The target, the regulatory protein Spx from Burkholderiales: MWLRYHASMIHVFGIPNCETVKKARAWLEAHGVAYTFHDFKKQGVPTERLDAWLAALGWEALLNRRGTTWRQLDDATRAGVTDGASARALMLAKPSVIRRPVVDWGDRITAGFDPDDWARHATRR

The starting binder, a 115-residue nanobody (VHH): QLQLVESGGGLVQAGGSMRLSCAASRNIIFYWMGWHRQAPGKQRELVAKIFFKAAKYADSVKGRFTISRDNTKNTVYLQMNSLKVEDTAVYYCAATSLASTKKYWGQGTQVTVSS

The site spans two helical stretches of Spx and their adjoining loops. Small residues such as A76, T77, G80, A85, S86, A89 and A93 make up much of it, alongside L90, L92 and the charged D74, D75, D83 and K94. Numbering is sequential along each chain and follows no antibody scheme.

At the start, the binder's CDR1 rests F30 on target A89 and L92, and W32 on A76 and T77. CDR2 supplies F51, F52 and K53, while CDR3 brings L98 and A99 against target A93. The structures are computed rather than measured, so every effect on binding drawn from them is a prediction.

## F51->H/L98->D

At first pass, F51->H/L98->D seems to hurt predicted binding badly. In the starting design, binder F51 lies against target G80, while L98 touches target A93 and makes a backbone hydrogen bond to K94. The mutant has no reliable modeled placement. Putting polar groups at two hydrophobic contacts is a plausible cause, though their effects cannot be separated. The starting design stays.

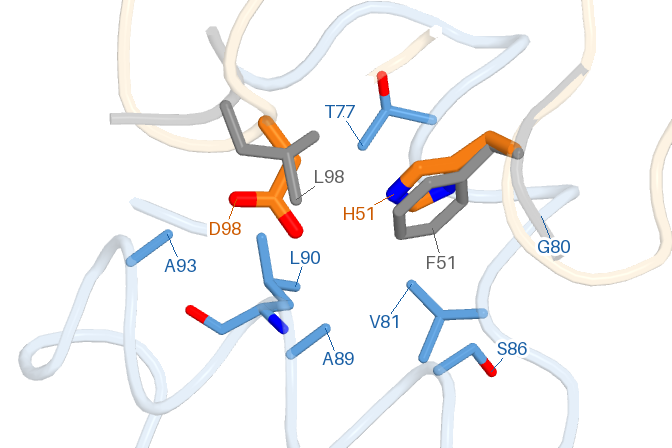
L98->D and F51->H are overlaid on the earlier pose, with old side chains gray, new ones orange, and target residues including T77, G80, L90 and A93 blue. In every panel, a dashed line is a polar contact in that particular model; the description keeps to bonds found in a majority of the models.

## K53->Y/L98->W/A99->Y

In the models, K53->Y/L98->W/A99->Y appears to compromise binding severely. Binder K53 starts out in a salt bridge with target D83, which tyrosine cannot form, and L98 and A99 both meet target A93. Two large aromatics may crowd that spot, but the mutant's pose is too uncertain to tell. None of these substitutions is kept.

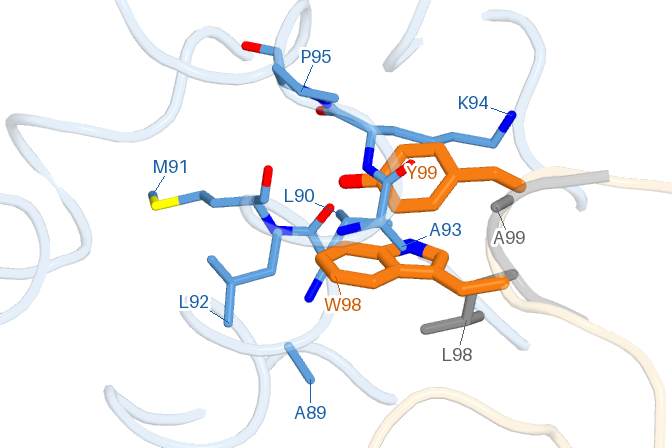
L98->W and A99->Y are overlaid on the earlier pose beside target A89 through P95.

## T101->D

Under T101->D, predicted affinity goes up sharply. Neither threonine nor aspartate at this CDR3 position holds a steady target contact in this comparison, although binder I29 in CDR1 now reaches target A89. The gain belongs to this single substitution, yet the local contacts do not explain it. The mutant becomes the best design so far.

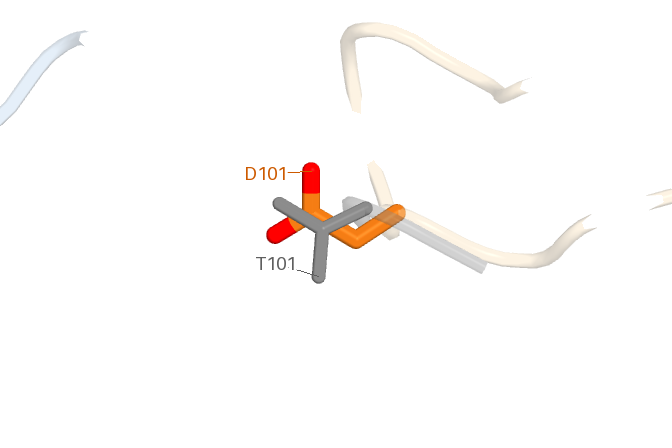
T101->D is shown with no target residue near enough to draw.

## I29->P/F30->P

The I29->P/F30->P mutant's affinity is estimated to be far below that of the best design so far. Both original residues touch target A89, and F30 also covers L92. With the prolines, no dependable pose emerges. Proline restricts the backbone, so the pair may distort CDR1 as well as strip away its hydrophobic side chains. I29 and F30 stay.

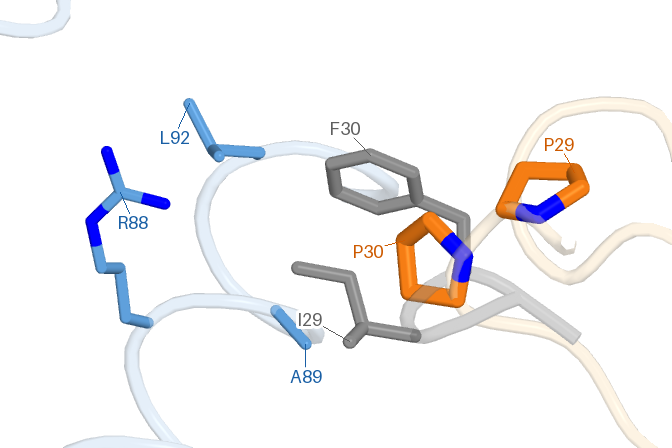
F30->P and I29->P are shown with target R88, A89 and L92.

## F51->Y/A54->Q/L98->S

A first look at F51->Y/A54->Q/L98->S suggests much weaker predicted binding. Beforehand, binder F51 sits on target G80, A54 only grazes it, and L98 leans on target A93. Afterward, the binder cannot be placed with confidence. Each substitution adds polarity, which probably suits these largely nonpolar contacts poorly, but none can be singled out. The set is dropped.

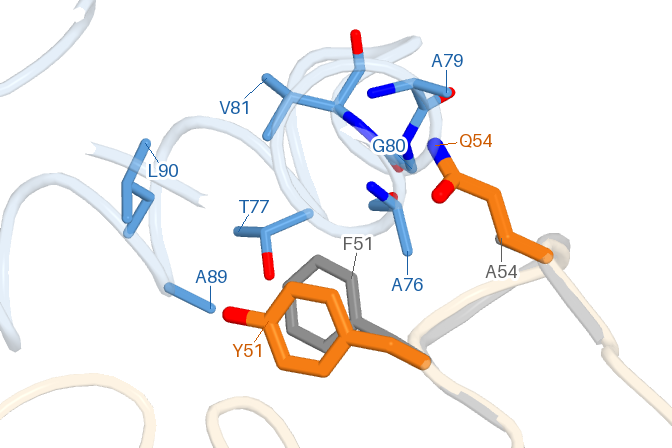
F51->Y and A54->Q are overlaid on the earlier pose near target A76, T77, A79, G80 and V81.

## W32->T/K53->E/A99->K

By computation, W32->T/K53->E/A99->K appears to boost binding. Binder T32 hydrogen-bonds to target T77, as tryptophan does, but gives up the packing on A76 and T77. E53 loses the salt bridge to target D83, and K99 keeps alanine's contact with A93.

Meanwhile binder K49 in CDR2 settles against target D74 and forms salt bridges with D74 and D75. Removing the bulky indole may let this acidic edge approach, although no mutant isolates that effect. All three substitutions are carried forward with D101.

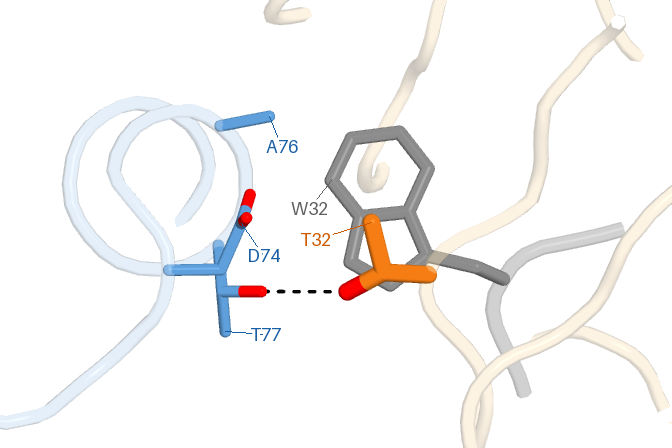
W32->T is shown with target D74, A76 and T77.

## T32->L/E53->K

With T32->L/E53->K, modeled affinity rises. Binder position 32 trades its hydrogen bond to target T77 for packing against D74. The restored K53, like the glutamate it replaces, has no steady partner. Leucine may fill the space better, or lysine may be more comfortable near an acidic surface even without direct contact. This mutant is now the best design so far.

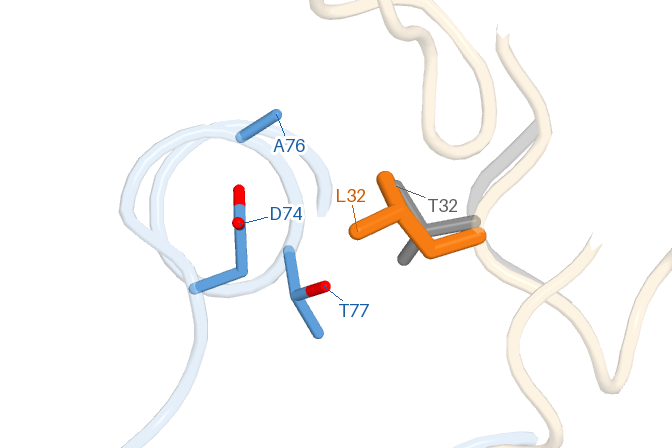
T32->L is shown with target D74, A76 and T77.

## F30->I/F52->T/K56->W

Estimated affinity for F30->I/F52->T/K56->W is much lower than for the best design so far. There, binder F30 covers target A89 and L92, F52 spans A85, S86 and A89, and K56 in CDR2 lies along D75 and A76. The mutant finds no convincing pose. Losing both rings from one helix could account for this, as could the added tryptophan, and the set is discarded.

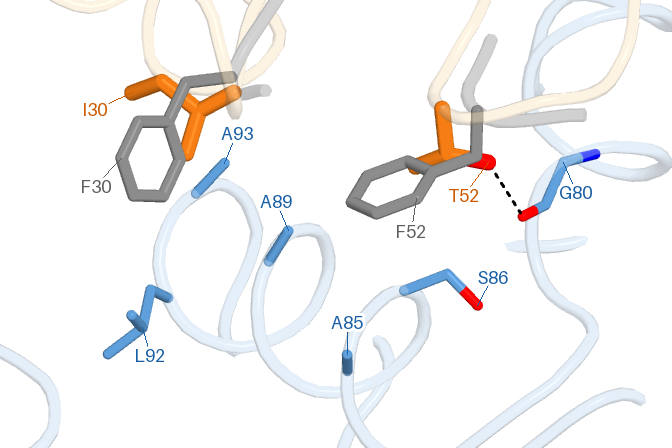
F52->T and F30->I are shown with target residues including A85, S86, A89 and L92.

## F52->I

On a quick reading, F52->I seems to hurt predicted binding. Isoleucine keeps target S86 but loses A85 and A89, and binder L98 shifts from target L90 to T77. A flat ring probably covers these small helical residues in a way that a shorter, branched side chain cannot. F52 is retained.

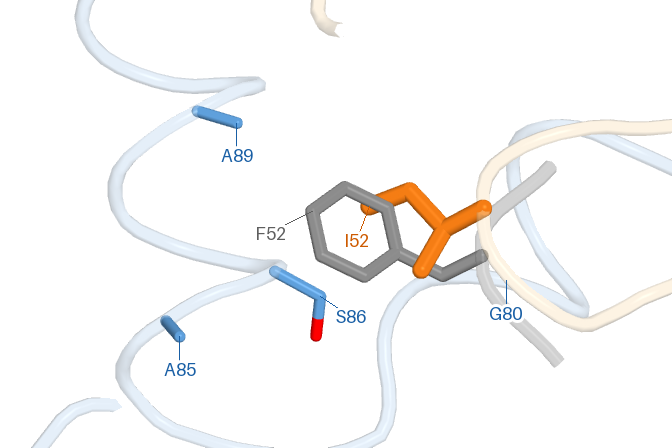
F52->I is shown with target G80, A85, S86 and A89.

## F51->H/K56->N

As modeled, F51->H/K56->N appears to weaken binding greatly. In the best design so far, binder F51 rests on target T77 and G80, and K56 on D75 and A76. The mutant gives no trustworthy pose for comparison. Histidine is more polar than phenylalanine, and asparagine lacks lysine's reach and charge, so either could contribute. Neither is kept.

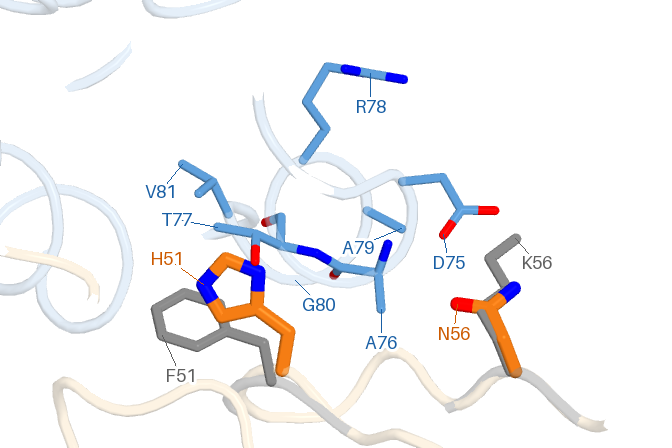
F51->H and K56->N are overlaid on the earlier pose beside target D75 through V81.

## A54->L/K99->L

Under A54->L/K99->L, expected affinity goes down. Binder L54 keeps alanine's contact with target A79 and adds T82, while L99 stays on A93. Elsewhere, binder L32 gains target A76 and F51 gains V81, but L98 loses A93. That loss, or removal of the lysine's charge, may outweigh the added packing, though the contacts do not settle it. A54 and K99 remain.

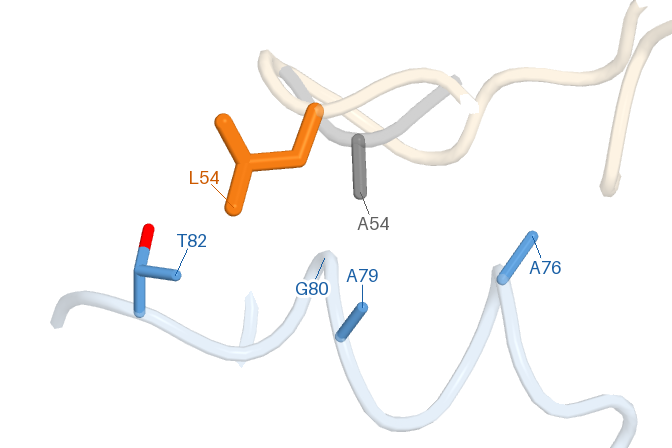
A54->L is shown with target A76, A79, G80 and T82.

## K56->I/L98->Y

The K56->I/L98->Y mutant is estimated to bind far more weakly than the best design so far. Binder I56 still touches target D75 and A76. Y98 keeps target L90 and the backbone hydrogen bond to K94, loses A93, adds packing on L73, T77 and K94, and hydrogen-bonds to T77 and the D74 backbone.

These richer contacts do not explain the drop. Tyrosine may fit only with strain, or the positive charge near target D75 may be missed. The pair is not carried forward.

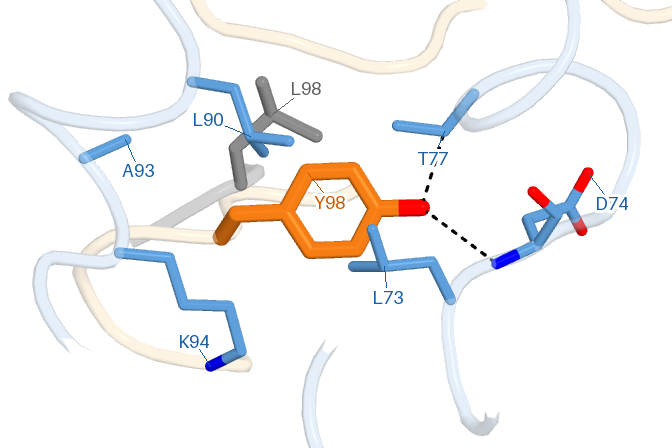
L98->Y is shown with target L73, D74, T77, L90, A93 and K94.

## F52->L

At first glance, F52->L seems to reduce predicted binding. Like isoleucine, leucine holds target S86 and lets go of A85 and A89. Binder F51 also loses target G80, L98 moves from L90 to T77, and F30 picks up A93. With both aliphatic replacements falling short, hydrophobicity alone seems insufficient here, and F52 stays.

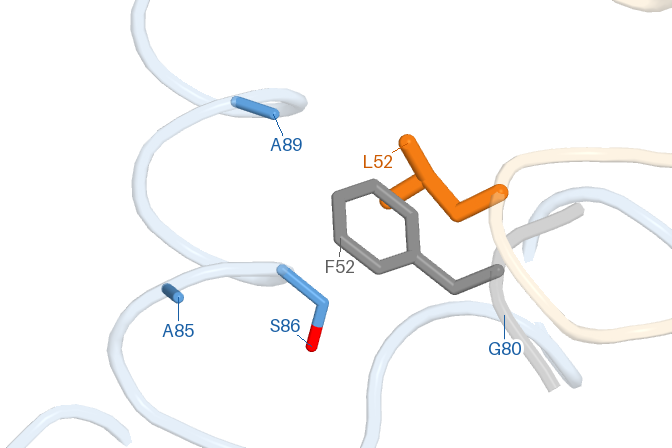
F52->L is shown with target G80, A85, S86 and A89.

## F51->I

In the predictions, F51->I appears to compromise binding heavily. The side chain moves from target T77 and G80 to A76 and T77. Binder F52 takes up target G80 but loses A85, while F30 loses L92 and L98 loses L90. Such widespread changes suggest that the phenyl ring helps seat all three binder loops. F51 is kept.

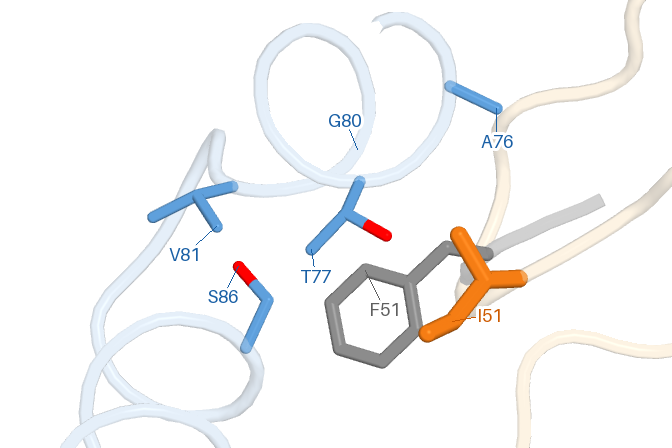
F51->I is shown with target A76, T77, G80, V81 and S86.

## F51->W/L98->V

With F51->W/L98->V, computed affinity falls. Binder W51 keeps target T77 and G80 and extends to A89. V98 retains target A93 and the backbone hydrogen bond to K94, and adds packing on T77 and K94, but no longer reaches L90. Valine may be too short or tryptophan too bulky. The best design so far is unchanged.

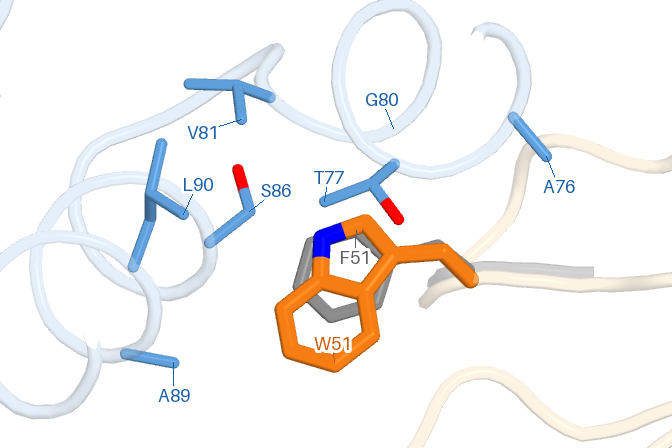
F51->W is shown with target residues including T77, G80, V81 and A89.

## F30->L/F51->W/L98->V

The F30->L/F51->W/L98->V mutant's affinity is estimated to be lower than that of the best design so far. Binder L30 keeps target A89 but loses L92, and V98 again misses L90. W51 spreads beyond target T77 and G80 to V81, S86, A89 and L90. That wider footprint apparently does not make up for the smaller side chains, or carries a cost of its own. The set is not adopted.

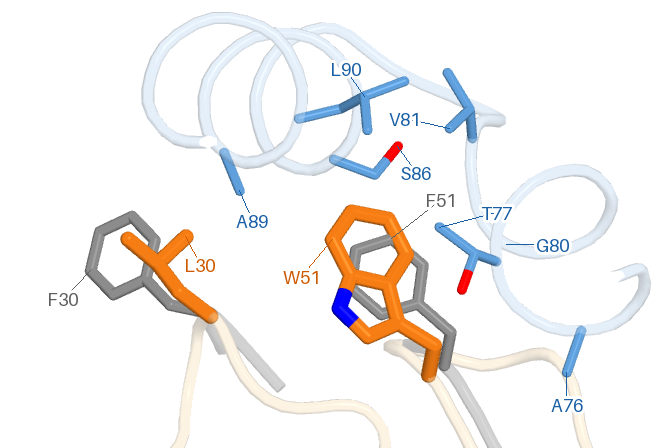
F51->W and F30->L are shown with target residues including T77, G80, V81, S86, A89 and L90.

## The overall best design and what Spx favors

The best design carries W32->L/A99->K/T101->D and is predicted to bind far better than the start, with a confidently modeled interface.

Its sequence: QLQLVESGGGLVQAGGSMRLSCAASRNIIFYLMGWHRQAPGKQRELVAKIFFKAAKYADSVKGRFTISRDNTKNTVYLQMNSLKVEDTAVYYCAATSLKSDKKYWGQGTQVTVSS

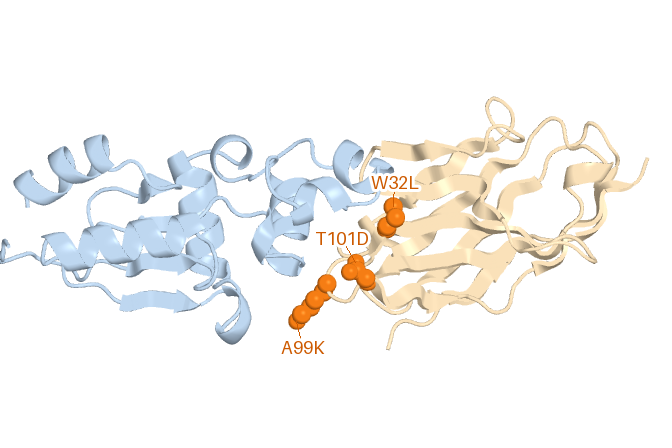
The whole final complex is shown with the target pale blue, the binder pale orange, and side chains that differ from the start as orange spheres.

The predictions favor a hydrophobic center with flat rings laid over the target's small helical residues. Single substitutions support phenylalanine at binder position 51, over target T77 and G80, and at 52, over A85, S86 and A89. Binder F30 on target A89 and L92 also looks worth keeping, as does L98 on L90 and A93 with its backbone hydrogen bond to K94, although neither is varied alone.

Around that center, the models favor complementary charge. Binder K49 pairs with target D74 and D75, with K56 alongside D75 and A76. D101, the substitution with a large predicted gain of its own, forms a salt bridge with target K94 in the final model. A medium-sized leucine at binder position 32 and a lysine at 99 belong to the favored combination, though their separate contributions are unknown.

The predictions argue against aliphatic replacements at binder positions 51 and 52, paired prolines in CDR1, and combinations that make 51 or 98 polar or change their size. Extra contacts from a larger side chain are no assurance of better predicted binding.